Scientist: The target is a bacterial dinitrogenase iron-molybdenum cofactor biosynthesis domain-containing protein: MKIAIPVAEGKLSEHFGHCVTFAVVTVDNGKISKQEILTPPPHAPGVIPNWIADLDCTDVLAGGMGEGARSMLRQHGVTVICGAPQETPETLVDLYLRGKLVDAGNGCGHSHHHGDSHGCGTH

The starting minibinder is: GPLSLSEFIALAEREVERERRRYKAGKDPRRLPPVRDSQGNIKALTFEMRDRKGRPIRIQYFNPNYQ

In silico complex, binder last:
């Protein structure tokens, strides 16, 4: 398992495509074995998702993410969790391995209309 | 049994060389100060290298005897 997390100031960044670094966390036998702190390539359409796939990442934990980026990651077979809290990569990976992170689903990078509705739009 | 400290260091150095080749990084990775717990025990070994564009890559290898 290899998990990519956008990072700013040591914690998850809300901006998937505009963050300064990514933490890439390798998990073996349910334990963190390695963490890499990498500088992503410059932001452009599709560049960050393809870079993550080229690193052989299996999972992405993010705050916000555009639907295009989410779709490209899925096409590479990468599992995506959006709406993750602004915690350290180590805390997020622990929560994820325990099944405590809930994917926000479609439109996690866009505000839906005013109110607390589950639909960020229709399907 | 558990890895000795010297065995853990040797394993981490082998893995750093593998990653250097994968990233096509410079041939001189630097060993940074290790991550230690509150009692001074080494939790992780930390290395830094530069990718082909000079951007830093920092890698931490966790001691498997932790957790």
């Amino acid at each position: 398992m290899k998990i990519a997390i956008p990072v700013a100031e040591g914690k998850l960044s809300e901006h998937f495509g505009h963050c300064v670094t990514f933490a890439v966390v390798t998990v073996d036998n349910g334990k963190i074995s390695k963490q890499e702190i990498l500088t992503p390539p410059p932001h452009a359409p599709g560049v960050i998702p393809n870079w993550i796939a080229d690193l052989d990442c299996t999972d992405v934990l993010a705050g916000g993410m555009g639907e295009g980026a989410r779709s490209m990651l899925r096409q590479h077979g990468v599992t995506v969790i959006c709406g993750a809290p602004q915690e350290t990569p180590e805390t997020l990976v622990d929560l994820y391995l325990r099944g405590k992170l809930v994917d926000a689903g479609n439109g996690c990078g866009h505000s839906h209309h005013h109110g607390d509705s589950h639909g960020c739009g229709t399907h | 049994g558990p890895l000795s400290l010297s065995e853990f260091i040797a394993l981490a150095e082998r893995e750093v060389e593998r990653e250097r080749r994968r990233y096509k990084a410079g041939k001189d990775p630097r060993r940074l100060p290790p991550v230690r717990d509150s009692q001074g025990n080494i939790k992780a070994l930390t290395f830094e290298m530069r990718d082909r564009k000079g951007r830093p890559i920092r890698i931490q290898y966790f001691n498997p005897n932790y957790q």

Colleague: All structures and outcomes here are computed predictions, not laboratory measurements.

Scientist: The first design makes R22K, I57L and Q67R in the binder. Arg22 hydrogen-bonds to the target's Leu55 backbone, while Ile57 and Gln67 touch target Leu38 and Lys31. Is that a gain or a loss for binding?

Colleague: A predicted loss, so the start remains the parent. Leu57 keeps its contact, but Lys22 disengages and Arg67 only grazes the target. Either lapse could contribute.

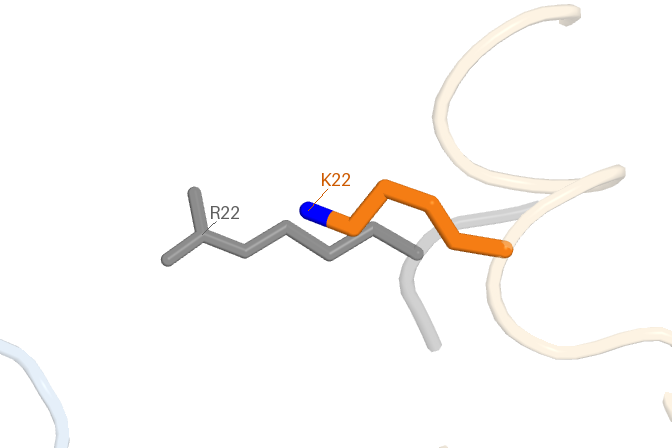
R22K, with the old side chain gray and the new orange; target residues, blue elsewhere, are too distant to appear. Each close-up shows one of several predicted models, with close polar atoms joined by dashes; the discussion ignores those that don't recur across predictions.

Scientist: Next come Y23V, I59L and F62I. Tyr23 hydrogen-bonds to target Glu36, Ile59 rests against target Lys34 and Glu36, and Phe62 covers target Ile32 through Lys34. Should this keep, gain or lose binding?

Colleague: It is expected to lose heavily. No reliable binding arrangement emerges, so contacts cannot explain why.

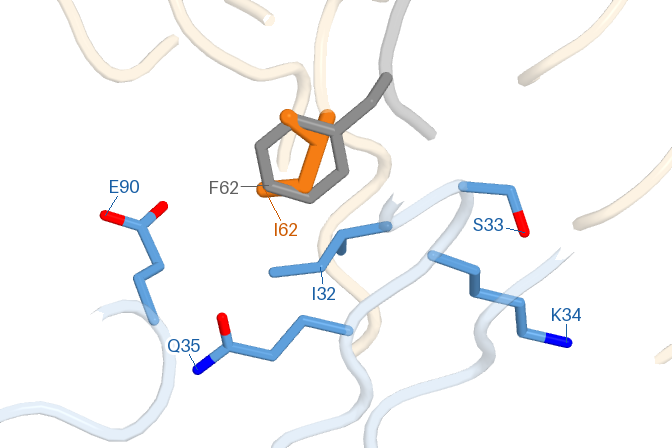
F62I beside target Ile32, Ser33 and Lys34.

Scientist: Y23S alone replaces the ring that reaches target Glu36. Beneficial, detrimental or neutral?

Colleague: Detrimental, as modelled. Serine makes no lasting contact, and binder Glu19 loses its salt bridge to target Lys34. A bulky ring may support the neighboring interactions.

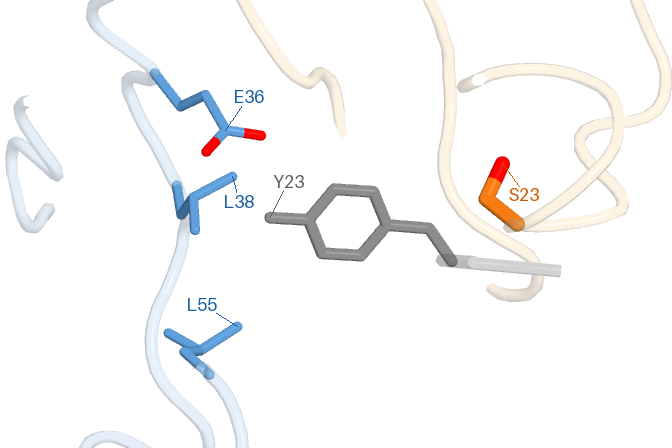
Y23S with target Glu36, Leu38 and Leu55.

Scientist: I59V, Q60S and Q67S shorten residues touching target Lys34 and Glu36, Gln35, and Lys31, respectively. A gain or a loss?

Colleague: Neither is predicted, and the parent stays. Val59 packs as before and Ser60 keeps the backbone hydrogen bond to target Gln35, which needs no particular side chain. Ser67 hardly reaches the target, suggesting that contact matters little.

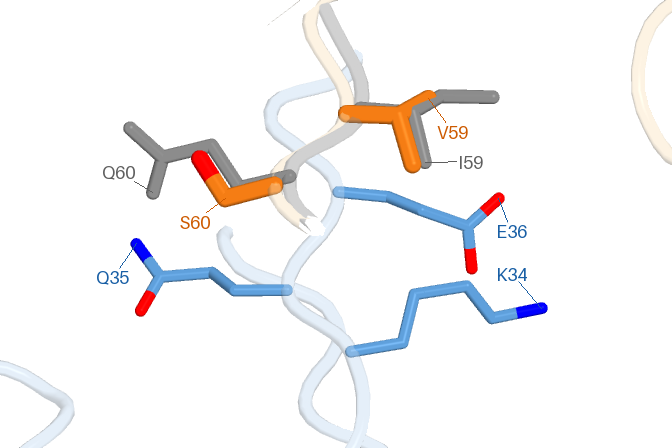
I59V and Q60S along target Lys34, Gln35 and Glu36.

Scientist: R22H, I59W and Q67S alter contacts with target Leu55, Lys34, Glu36 and Lys31. Is binding expected to hold, rise or fall?

Colleague: It is expected to fall sharply, with no dependable placement of the binder. Tryptophan might crowd the interface, but its effect isn't isolated.

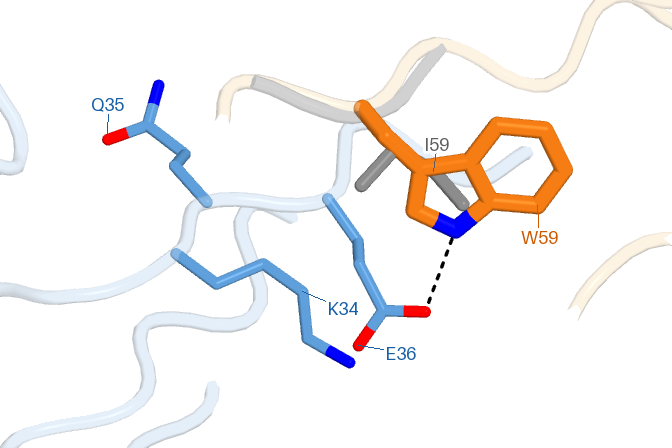
I59W near target Lys34, Gln35 and Glu36.

Scientist: Consider Q60T, Y61Q and P64Y. Gln60 pairs with target Gln35, Tyr61 leans on target Lys34, and Pro64 skims target Lys31. Which label fits?

Colleague: Strongly detrimental, in the prediction. Gln61 now pairs with target Gln35, and Ile59 with target Ile37, suggesting that the binder's strand slips by one residue. Tyr23 also loses its hydrogen bond.

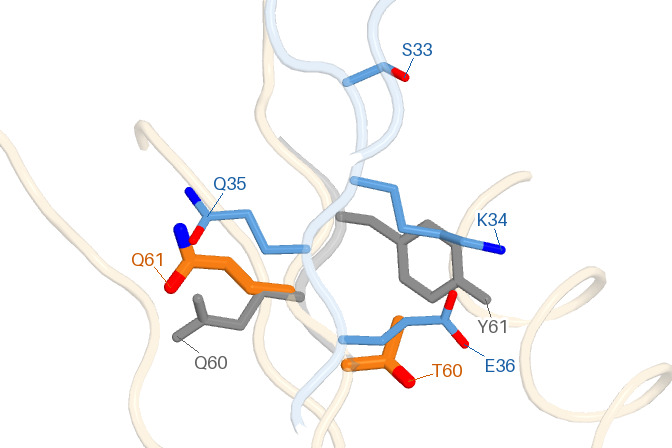
Q60T and Y61Q with target Ser33 through Glu36.

Scientist: What about E19Y, R55W and P56Y? Glu19 bridges to target Lys34, Arg55 touches target Thr39, and Pro56 brushes target Ile37 and Thr39. Gain or loss?

Colleague: A large predicted loss, without a trustworthy complex. Removing the salt bridge or adding three bulky rings could be responsible.

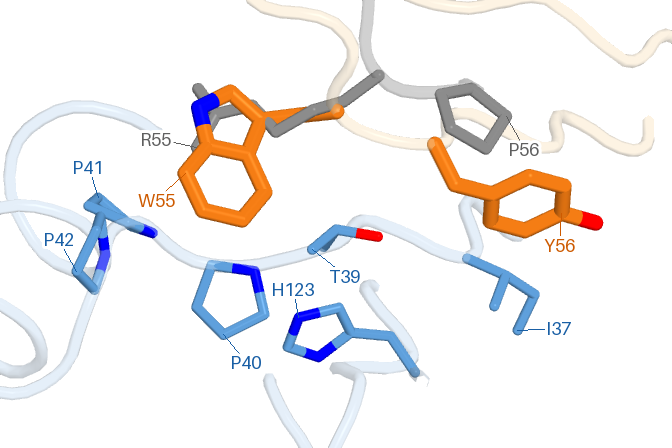
R55W and P56Y near target Ile37, Thr39 and Pro40.

Scientist: F62W enlarges the ring over target Ile32, Ser33 and Lys34. Should it keep, gain or lose binding?

Colleague: It is expected to lose binding. Tryptophan retains those contacts and adds target Glu90, so the contacts don't explain the decline.

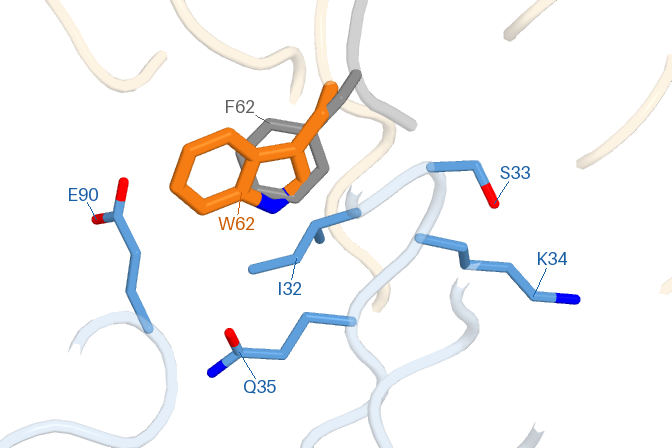
F62W with target Ile32 through Gln35, and Glu90.

Scientist: Y23H puts a different ring where tyrosine bonds to target Glu36. Beneficial, detrimental or neutral?

Colleague: Predicted to be detrimental. His23 finds no stable partner, and binder Gln67 leaves target Lys31. Histidine may be too small or polar here.

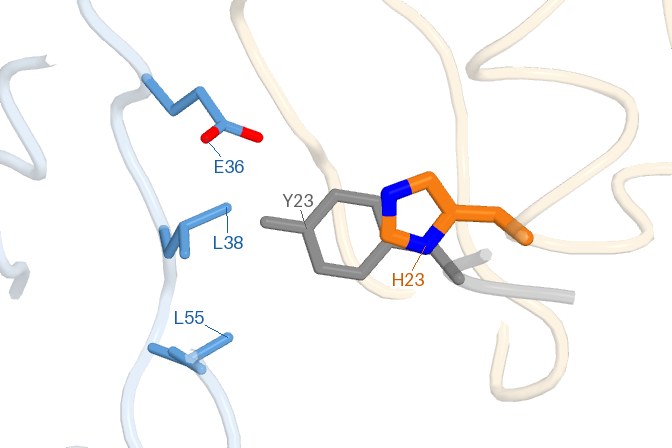
Y23H beside target Glu36, Leu38 and Leu55.

Scientist: Now T46V, Q60L and F62Y. Thr46 has no regular target contact, Gln60 pairs with target Gln35, and Phe62 covers target Ile32 through Lys34. Gain or loss?

Colleague: A predicted gain, and this becomes the parent. Val46 stays out of contact and Leu60 keeps the backbone pairing. Tyr62 preserves the packing and adds hydrogen bonds to target Gln35 and Glu90. Its hydroxyl plausibly suits these polar neighbors, though the three mutations share the credit.

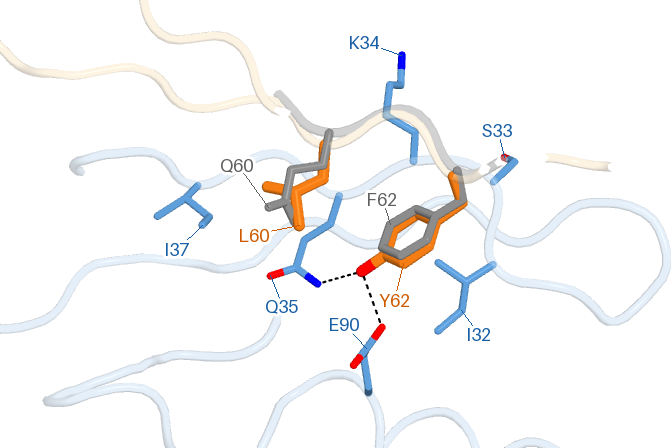
F62Y and Q60L with target Ile32 through Gln35, Ile37 and Glu90.

Scientist: R31L changes a binder loop residue with no consistent target partner. Should binding hold, rise or fall?

Colleague: It is predicted to hold, probably because leucine doesn't engage either. The mutation isn't carried forward.

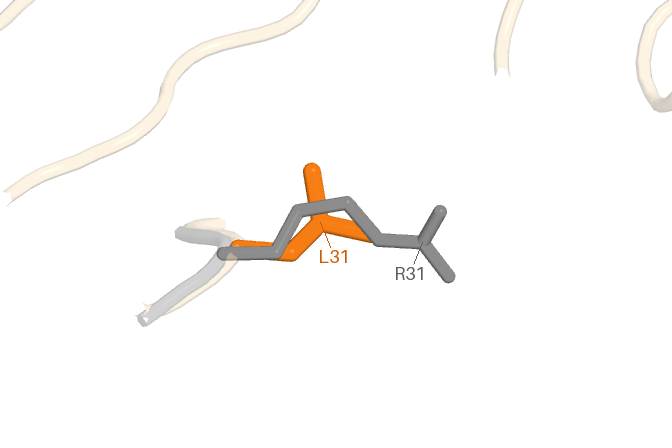
R31L, with no target residue near enough to show.

Scientist: I59K introduces a charge where isoleucine lies against target Lys34 and Glu36. Which label applies?

Colleague: Strongly detrimental, as computed. Lys59 forms a salt bridge with target Glu36, but stops packing against target Lys34, and binder Tyr23 loses its hydrogen bond. The new charge pair apparently cannot replace nonpolar packing.

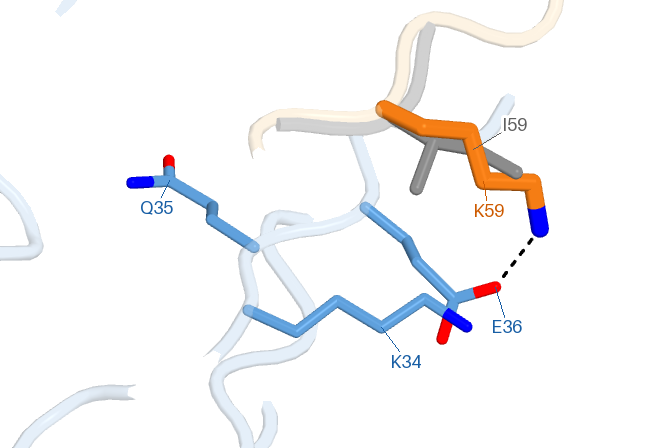
I59K beside target Lys34, Gln35 and Glu36.

Scientist: E19H, I59L and Q67H change the salt bridge to target Lys34, the packing beside it, and contacts with target Lys31. Gain or loss?

Colleague: A modelled loss. His19 and Leu59 both touch target Glu36 but neither holds target Lys34, and His67 scarcely makes contact. Releasing that lysine may be the cost.

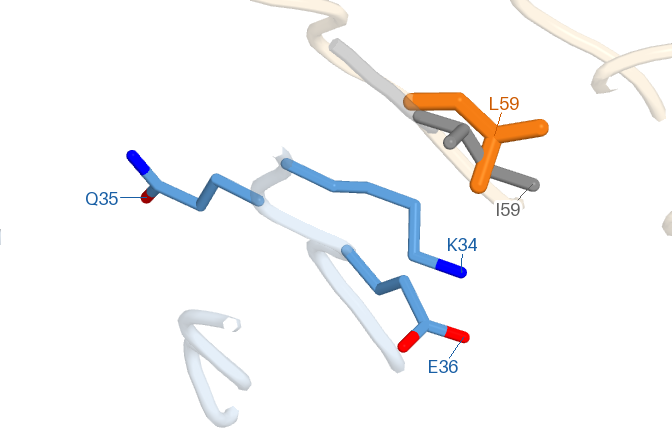
I59L with target Lys34, Gln35 and Glu36.

Scientist: E19D shortens the acid that pairs with target Lys34 and sits near the like-charged target Glu36. Should it keep, gain or lose binding?

Colleague: It is expected to gain, and becomes the parent. Asp19 keeps both neighbors, while binder Arg22 gains a salt bridge to target Glu36. The shorter acid may leave room for that pairing.

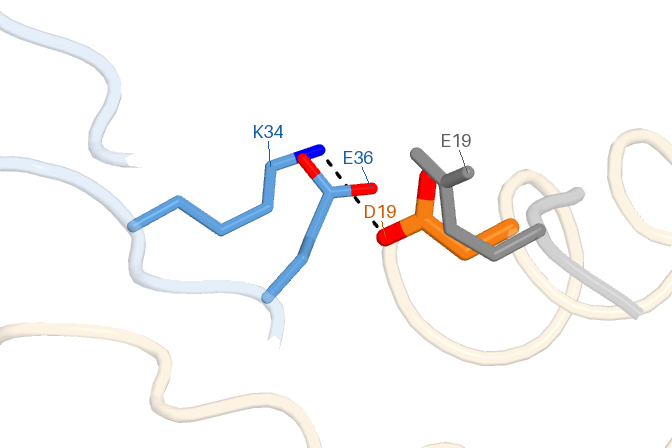
E19D beside target Lys34 and Glu36.

Scientist: Take Y23S, I59T and Y61Q. Tyr23 now lies against target Glu36 and Leu38, while Ile59 and Tyr61 both touch target Lys34. Beneficial, detrimental or neutral?

Colleague: Predicted to be very detrimental. Thr59 and Gln61 still reach that lysine, but binder positions 22, 23 and 59 lose their interactions with target Glu36. Smaller, polar residues probably leave the patch poorly covered.

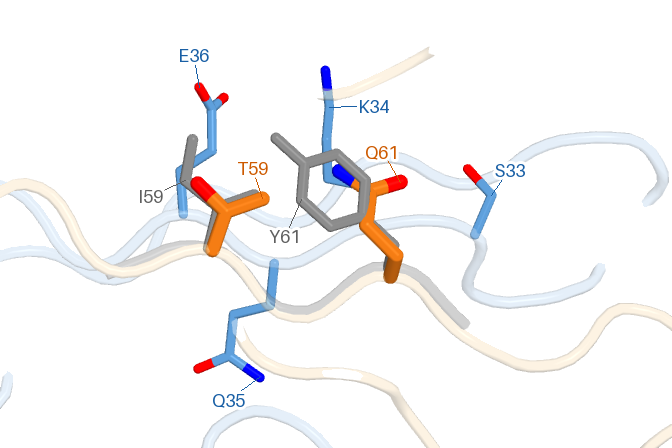
I59T and Y61Q along target Ser33 through Glu36.

Scientist: Y23F removes only the hydroxyl that bonds to target Glu36. Gain or loss?

Colleague: Neither, by prediction, so tyrosine stays. Phenylalanine still covers target Glu36 and Leu38. Alongside the serine and histidine results, this suggests that the large ring matters more than the hydrogen bond.

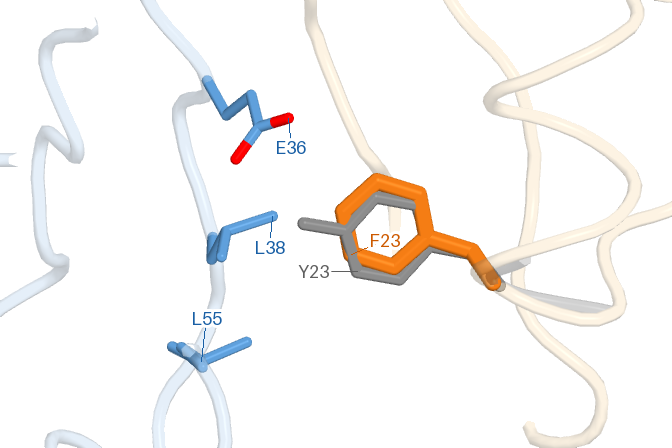
Y23F with target Glu36, Leu38 and Leu55.

Scientist: E15Y replaces a helix residue that just brushes target Lys34. Should binding hold, rise or fall?

Colleague: It is expected to hold, leaving the parent unchanged. Tyr15 makes no firm contact, and binder Arg18 approaches target Lys34 without evident penalty.

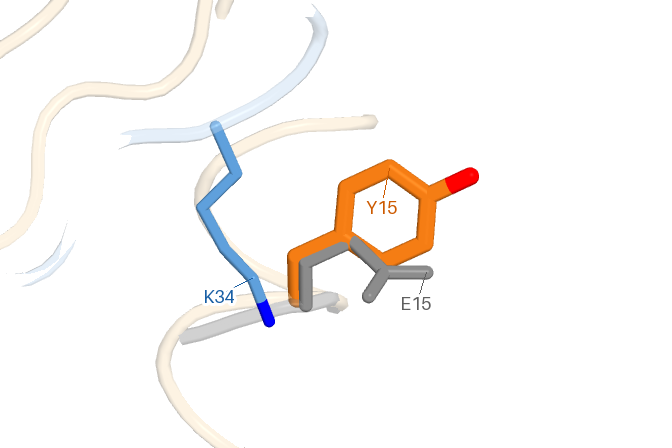
E15Y with target Lys34.

Scientist: And which label fits E15D, a shorter acid at that same glancing contact?

Colleague: Neutral, as modelled, and it isn't kept. Asp15 also stays clear, so this position seems peripheral.

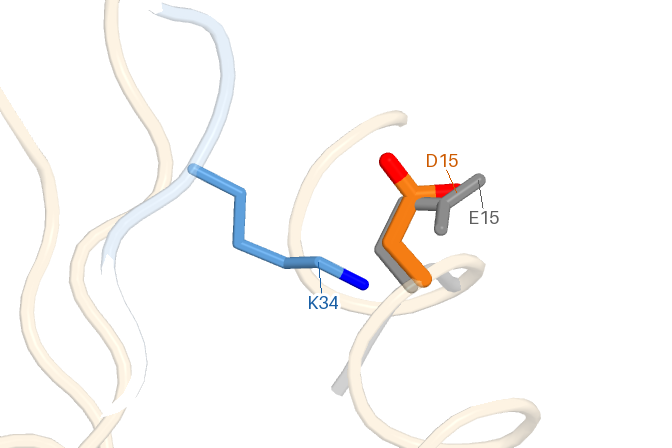
E15D with target Lys34.

Scientist: Then there are D19W, P56H and Y62H. Asp19 bridges to target Lys34, Pro56 skims target Ile37 and Thr39, and Tyr62 bonds to target Gln35 and Glu90. Gain or loss?

Colleague: A large predicted loss, with no credible docking. Replacing the acid and the tyrosine together may remove two anchors.

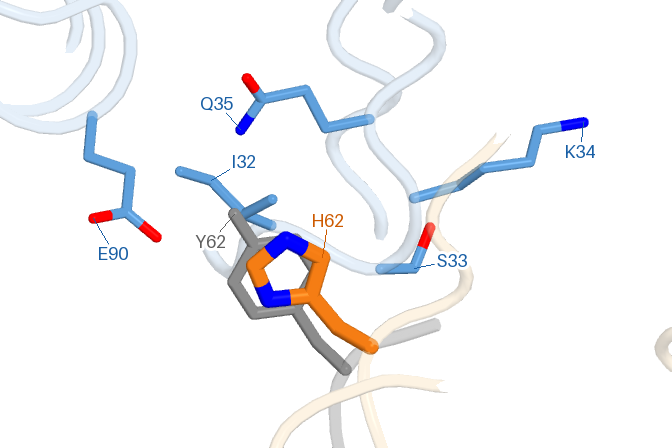
Y62H near target Ile32 through Gln35, and Glu90.

Scientist: Which design is best overall?

Colleague: The one carrying E19D, T46V, Q60L and F62Y, with a confidently modelled interface and far better predicted binding than the start: GPLSLSEFIALAEREVERDRRRYKAGKDPRRLPPVRDSQGNIKALVFEMRDRKGRPIRILYYNPNYQ

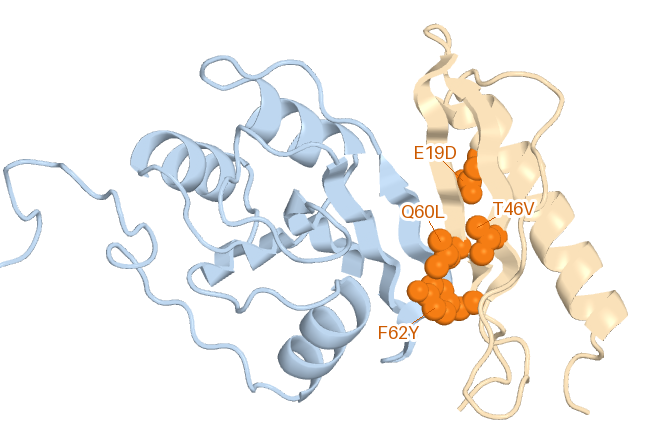
The final complex, with the target pale blue, the binder pale orange and mutated side chains as orange spheres.

Scientist: What does this target want from a binder?

Colleague: The predictions favor a binder strand whose positions 58, 60 and 62 pair through the backbone with target Ile37, Gln35 and Ser33. Along it, they favor isoleucine or valine at 59, with Tyr61 retained against target Lys34. Tyr62, which arrives with two other mutations, reaches target Gln35 and Glu90, and binder Lys43 also bridges to that glutamate.

On the binder's helix, they favor aspartate at 19 facing target Lys34, arginine at 22 facing target Glu36, and tyrosine or phenylalanine at 23. Binder positions 15 and 31 appear tolerant. The predictions argue against lysine at 59, tryptophan at 62, serine or histidine at 23, and combinations that remove the acid at 19 or shift the strand pairing.